The target is a chemoreceptor zinc-binding domain-containing protein from Thalassovita.

Target sequence: MNTQDMRDELNDALGRHAAWKLRLREAAIAGETDLPVDMIKREDCCKFGKWLQGLPAETRNSPEAQAVHELHANFHLIAGGVAAQIASGQTEGALAALNGQVYKNSTDSLARAVTRWRMSLT

Starting minibinder sequence: SRAERDARLIDELGELLEAHVREKMPGLPPALKAEVDRLREELRRLRREGAPPKEYAAVARQIRRRED

Co-folded model of the target and the binder:
Amino acid sequence: MNTQDMRDELNDALGRHAAWKLRLREAAIAGETDLPVDMIKREDCCKFGKWLQGLPAETRNSPEAQAVHELHANFHLIAGGVAAQIASGQTEGALAALNGQVYKNSTDSLARAVTRWRMSLT
Amino acid sequence: SRAERDARLIDELGELLEAHVREKMPGLPPALKAEVDRLREELRRLRREGAPPKEYAAVARQIRRRED
Repeated sequence: MNTQDMRDELNDALGRHAAWKLRLREAAIAGETDLPVDMIKREDCCKFGKWLQGLPAETRNSPEAQAVHELHANFHLIAGGVAAQIASGQTEGALAALNGQVYKNSTDSLARAVTRWRMSLT
Repeated sequence: SRAERDARLIDELGELLEAHVREKMPGLPPALKAEVDRLREELRRLRREGAPPKEYAAVARQIRRRED
């Protein structure tokens, strides 16, 4: 995989993960009880997570990739927690969590790590 | 009141949706742009009519799916 393909995938990941707030707010307002909570919690069930797992070990073991992996997994645990609230009918709790600092920090820290990795590629 | 809360939920969702549309719209084929615009007009109608937040969210979901 060439460097430009990696930059494109990292940029796509920024947009995809930024959109999770919209997706979860829609689901909370709609009262969706059939959300795949177990899949949402897992970082390896989304397109970006699968892409990360398919990278060569040398690339995966770089400090930048490891930081992204850890923050990506943390984001999915938090997003999955919101999805669990929605699926159990805890709509107000889910909406509060989406507007809360924990959620914001998880998306911001992931975005910074992804951006740092993308910028490190020459 | 409940009506004020519902209006805030709809307006917050609408803000996020419009930011998403602004980002994605330039890359859509013309037929999809037209469909997205029709659904946005439906959202404006639902907002004017005081429709339940669930109904508004369902249309917003359709827009997001067109851009995914």

Every structure and every change in binding described here comes from prediction, not measurement.

## Round 1: Leu32

I'd call p.Leu32Val a predicted winner for binding the target. This position lies in the binder's second helix, where neither leucine nor the smaller valine keeps a steady hold on the target, so the contacts don't explain the gain. The variant becomes the reference.

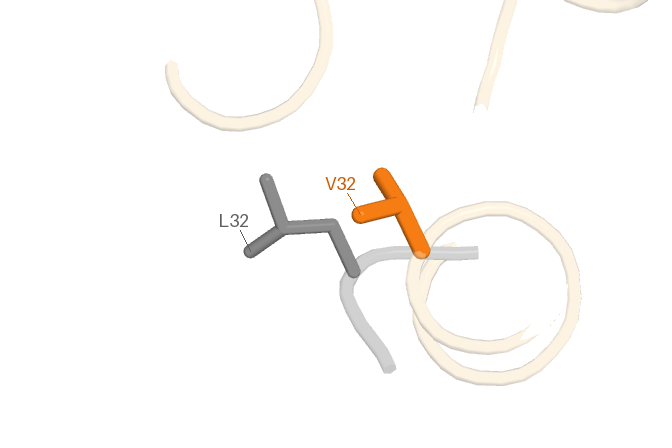
The p.Leu32Val site, with no target residue near enough to draw; close-ups show the old side chain in gray, the new in orange and target residues in blue. Throughout, dashed lines are the polar contacts of just the one model drawn; only those that persist from model to model count as bonds in the text.

## Round 2: Glu12

For the p.Glu12Asp variant, predicted binding deteriorates sharply. Glu12, in the binder's first helix, forms a salt bridge with target Arg25, and with aspartate the complex can't be modelled reliably. The charge is unchanged, so I suspect the missing methylene costs necessary reach. Glu12 stays.

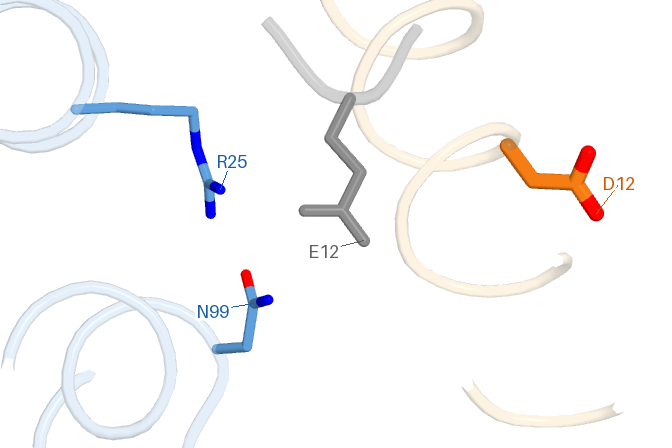
The p.Glu12Asp variant laid onto the reference pose, with target Arg25 and Asn99.

## Round 3: Arg64

Adding p.Arg64Asn to the binder should make binding weaker, by prediction. From the third helix, Arg64 lies against target Leu22, Arg23 and Glu26, pairing with Glu26 despite the like charge of Arg23 nearby. Asparagine leaves the placement uncertain, plausibly because it has neither the length nor the charge. It is dropped.

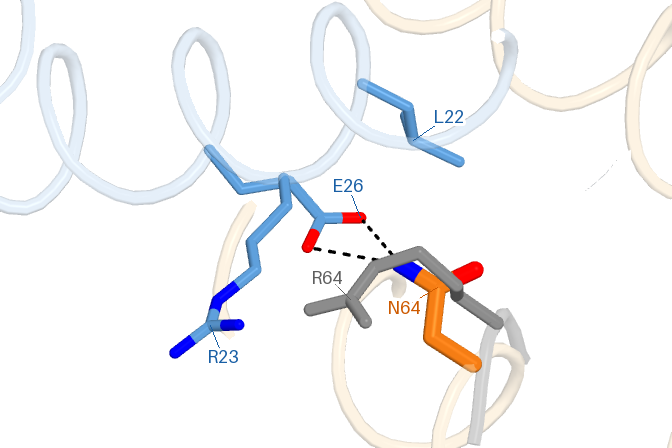
The p.Arg64Asn site beside target Leu22, Arg23 and Glu26.

## Round 4: Val21

Here's my read on p.Val21Ser: probably a large loss in predicted affinity. The binder's Val21, in the first helix, has no lasting target contact, yet serine yields no dependable complex. Lost contacts can't account for that, though a small polar residue might undermine the binder's own packing. Valine is kept.

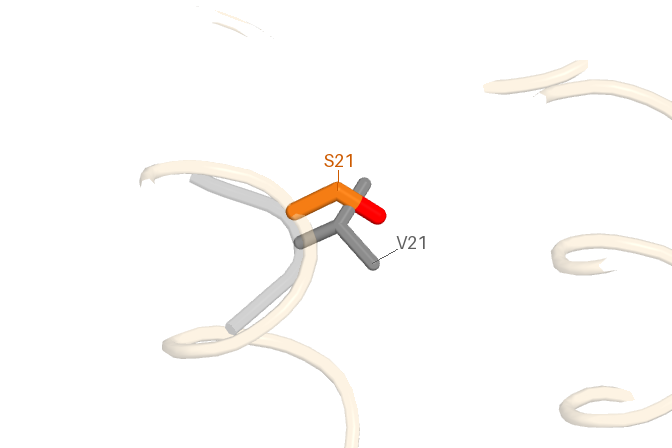
The p.Val21Ser variant laid onto the reference pose, with no target residue in range.

## Round 5: Lys54

With p.Lys54Leu, the modelled binder appears to bind much less tightly. Lys54, in the third helix, rests on target Ala30. Leucine might seem a natural partner for alanine, but the variant finds no convincing position on the target, so hydrophobicity alone seems insufficient. The reference stands.

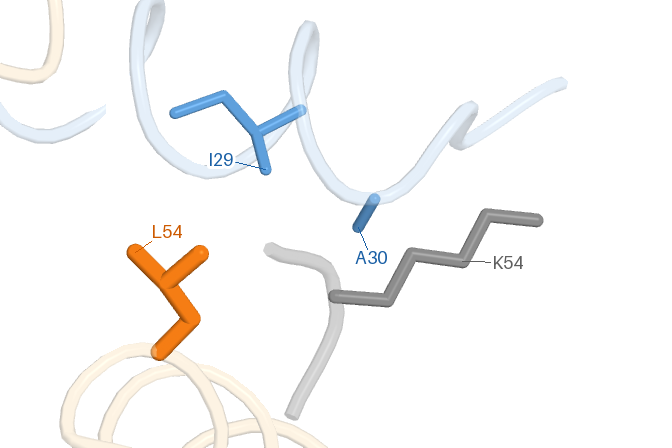
The p.Lys54Leu variant laid onto the reference pose, near target Ile29 and Ala30.

## Round 6: Glu12

Relative to the reference, p.Glu12Ala greatly weakens the predicted association. Alanine removes the carboxylate that pairs with target Arg25, and the binding mode becomes uncertain. Taken with aspartate, this suggests that both charge and reach matter, and glutamate remains.

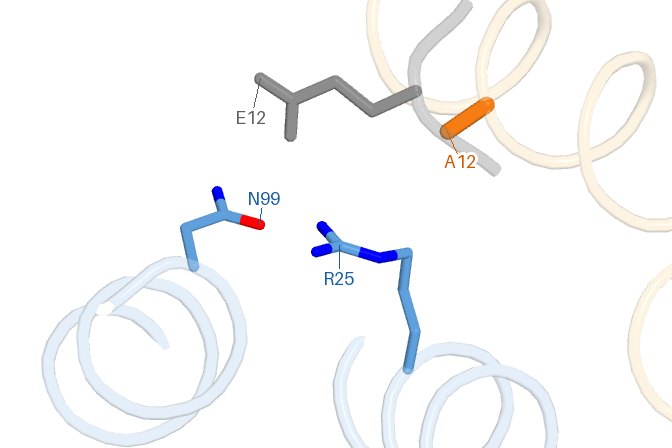
The p.Glu12Ala variant laid onto the reference pose, with target Arg25 and Asn99.

## Round 7: Arg64

I'd call p.Arg64Gln a heavy loser for predicted binding, and it is discarded. Glutamine can't replace the salt bridge to target Glu26, and no trustworthy pose emerges. It is longer than asparagine yet fares worse, so restoring some length without the charge doesn't seem to help.

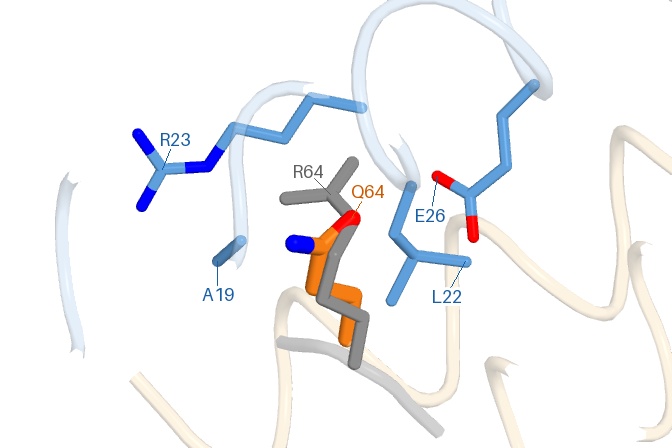
The p.Arg64Gln site among target Ala19, Leu22, Arg23 and Glu26.

## Round 8: Lys54

For the p.Lys54Tyr variant, computed binding probably deteriorates. A rigid ring replaces the flexible chain that touches target Ala30, and the model can't place the binder with confidence. The loss is smaller than with leucine, but both remove a positive charge, which may be the common cause. Lys54 stays.

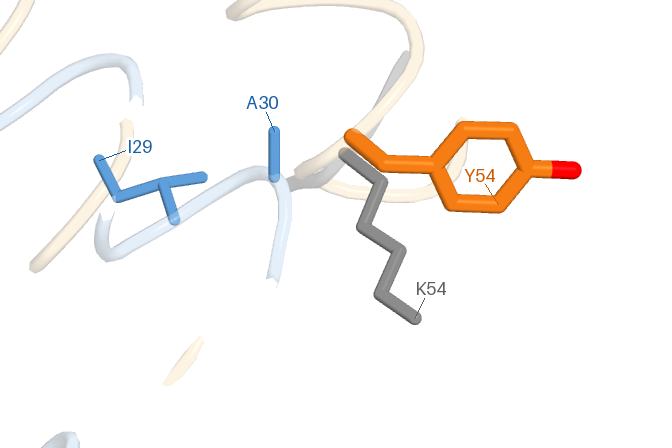
The p.Lys54Tyr site next to target Ile29 and Ala30.

## Round 9: Pro53

Adding p.Pro53Tyr is expected to make binding far weaker. Pro53, in the binder's third helix, only grazes target Ile29, and tyrosine leaves the docking unresolved. The ring may be too bulky here, or proline may help shape the start of the helix. Proline is retained.

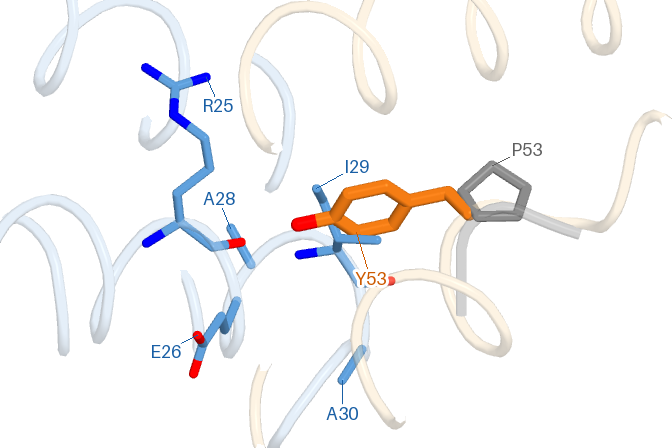
The p.Pro53Tyr variant laid onto the reference pose, facing target Arg25, Glu26, Ala28, Ile29 and Ala30.

## Round 10: Leu17

My read on p.Leu17Met is a steep fall in predicted affinity. Leu17, in the first helix, sits against target Leu22, whereas methionine gives no reliable arrangement. Both are hydrophobic, so I infer that leucine's branched shape fits better than a longer, floppier chain. The reference is unchanged.

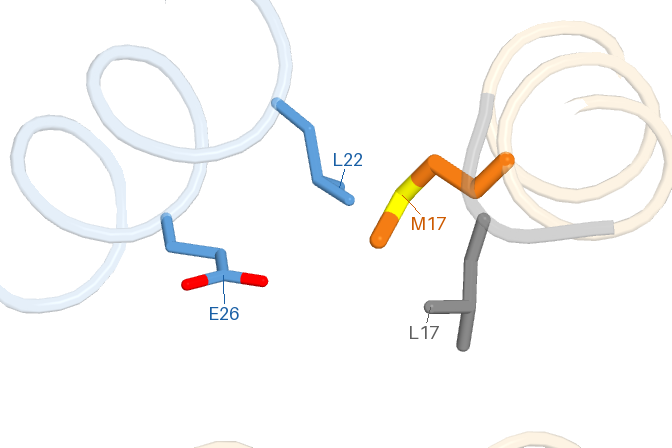
The p.Leu17Met variant laid onto the reference pose, with target Leu22 and Glu26.

## Round 11: Glu67

With p.Glu67Leu, the binder appears to bind much more tightly in the prediction. Neither residue, at the end of the third helix, makes a steady target contact, although binder Leu13 now also packs against target Glu26. The effect is presumably indirect, perhaps through a settling of the helices or the removal of a negative charge. The new reference is p.Leu32Val+p.Glu67Leu.

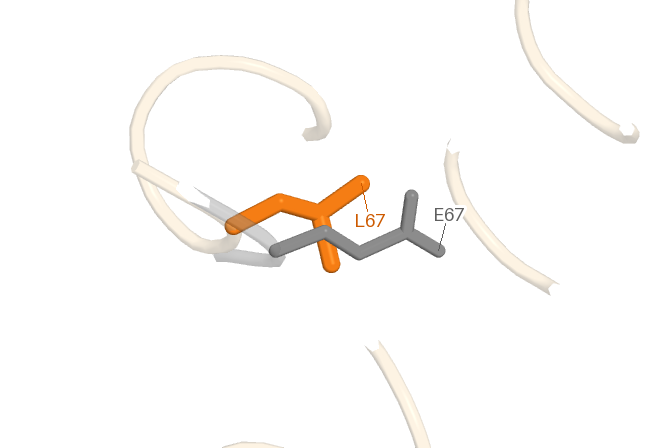
The p.Glu67Leu site, with no target residue close enough to show.

## Round 12: Glu12

Relative to the reference, p.Glu12Arg weakens the computed association and is set aside. Arginine lies against target Arg25, but the salt bridge gives way to like charges near Arg25 and Lys21. Its long chain may salvage some packing that aspartate and alanine could not, though those were tested on an earlier reference.

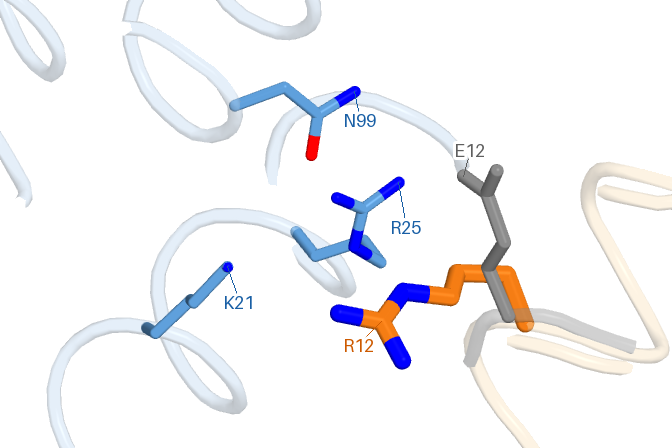
The p.Glu12Arg site with target Lys21, Arg25 and Asn99.

## Round 13: Arg64

I'd call p.Arg64Glu a loser for predicted binding, by a wide margin. Glutamate still contacts target Leu22 and Arg23, but it now confronts Glu26 with a like charge where arginine formed a salt bridge. A new hydrogen bond involving backbone, between binder Arg61 and Glu26, apparently can't compensate. Arg64 stays.

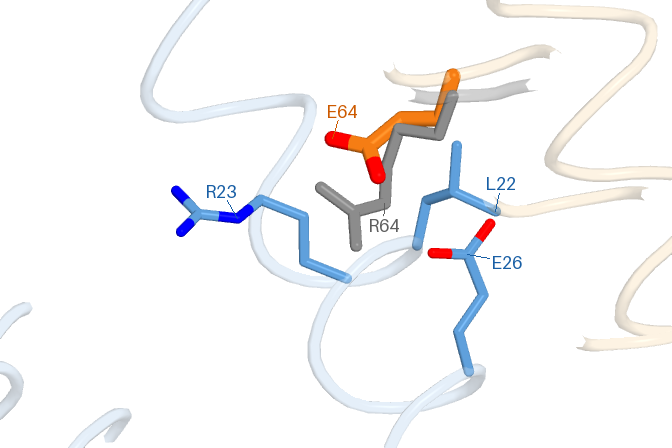
The p.Arg64Glu site against target Leu22, Arg23 and Glu26.

## Round 14: Lys54

For the p.Lys54Met variant, modelled binding deteriorates badly, so lysine remains. Methionine merely brushes target Ile29 and Ala30, where lysine packed against Ala30. It resembles lysine without the charge, which again points to the amino group, although no salt bridge is seen to explain its importance.

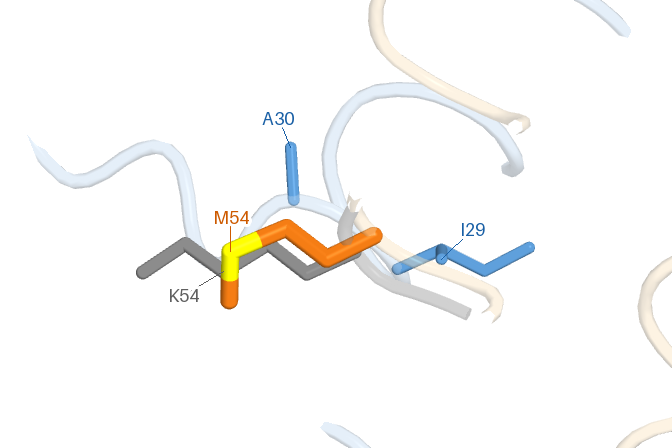
The p.Lys54Met site near target Ile29 and Ala30.

## Round 15: Arg64

Adding p.Arg64Phe should make predicted binding much weaker, and it isn't carried forward. The ring covers target Ala19, Leu22 and Arg23 but gives up Glu26, which binder Arg61 picks up through packing and a salt bridge. Neither seems to make up for the loss. Every replacement tried for Arg64 lacks its positive charge, the likeliest shared defect.

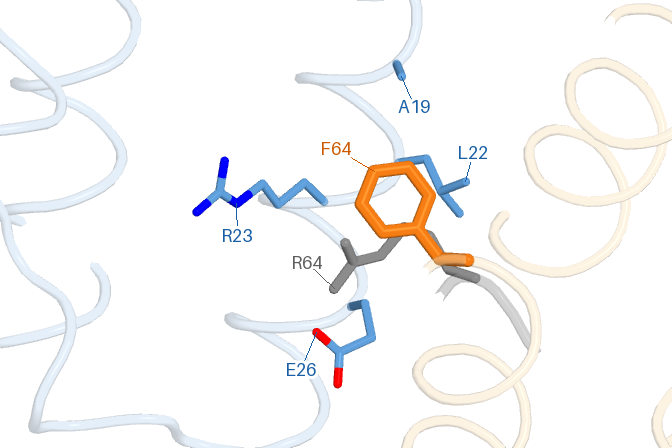
The p.Arg64Phe site with target Ala19, Leu22, Arg23 and Glu26.

## Round 16: Arg61

Here's my read on p.Arg61Lys: probably no real difference in predicted affinity. From the third helix, either side chain forms a salt bridge with Glu32 in a target loop, so a long, positive residue seems sufficient. With nothing gained, the reference keeps arginine.

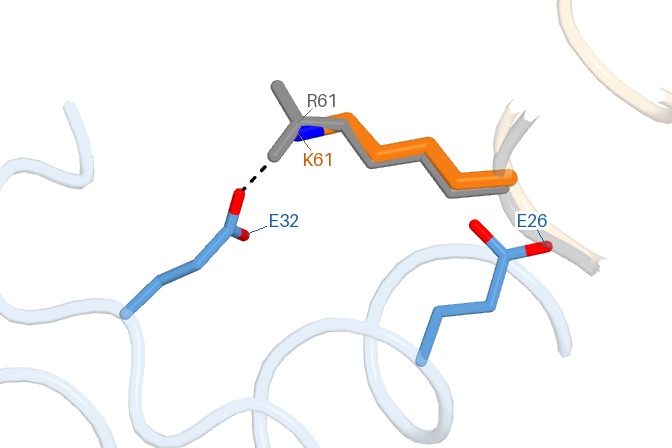
The p.Arg61Lys site with target Glu26 and Glu32.

## Round 17: Leu16

With p.Leu16Asp, the modelled binder appears to bind more tightly. Leu16, in the first helix, packs against target Lys21 and Leu22; aspartate keeps those contacts and adds salt bridges to Lys21 and Arg25. Binder Glu12 also gains packing on Arg25 and a hydrogen bond to target Asn99, while binder Arg61 pairs with target Glu26. An acid probably suits this basic patch better than a hydrocarbon, and the mutation is kept.

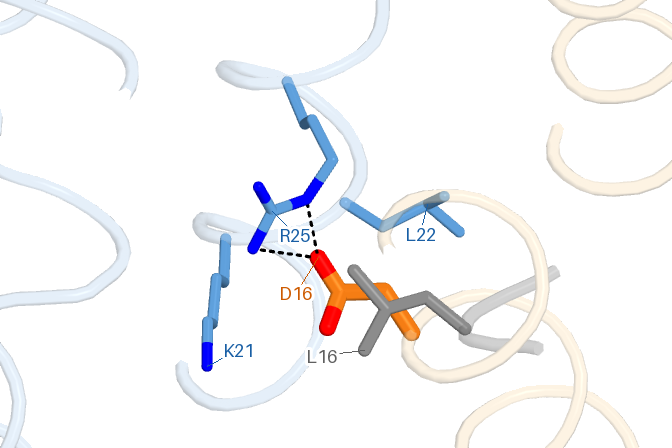
The p.Leu16Asp site with target Lys21, Leu22 and Arg25.

## What the target wants

The best design overall is p.Leu16Asp+p.Leu32Val+p.Glu67Leu, predicted to bind far better than the start, with a confidently modelled interface.

Final sequence: SRAERDARLIDELGEDLEAHVREKMPGLPPAVKAEVDRLREELRRLRREGAPPKEYAAVARQIRRRLD

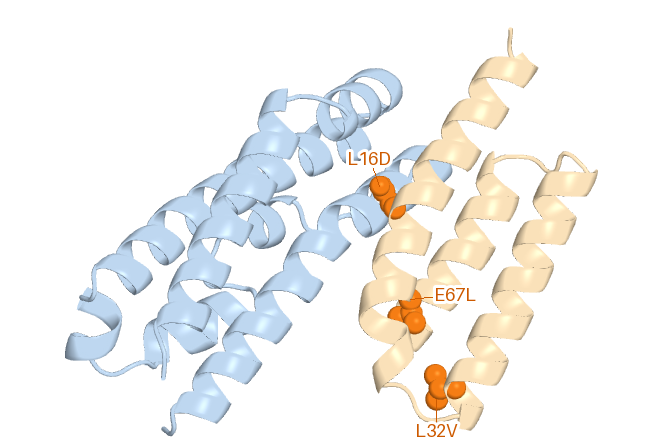
The final complex, with the target in pale blue, the binder in pale orange and the mutated side chains as orange spheres.

The predictions favor complementary charges around a hydrophobic center. On the binder's first helix, that means glutamate at position 12 and aspartate at 16, facing the target's basic patch of Lys21 and Arg25. On the third, it means arginine at 64 for target Glu26, arginine or lysine at 61 for target Glu32, and lysine at 54 against target Ala30.

Binder Leu17 and His20 cover target Leu22, and binder Leu13 and Ala57 meet target Ile29. Binder Arg5 pairs with target Glu92, and binder Leu9 rests on target Leu95. Of these binder residues, only Leu17 was varied, and leucine is preferred to methionine.

Away from direct contact, the predictions favor Val32 and Leu67 in the binder. They argue against shortening Glu12 or reversing its charge, removing the positive charge at 54 or 64, and placing serine at 21 or tyrosine at 53, even though those last two positions hardly meet the target.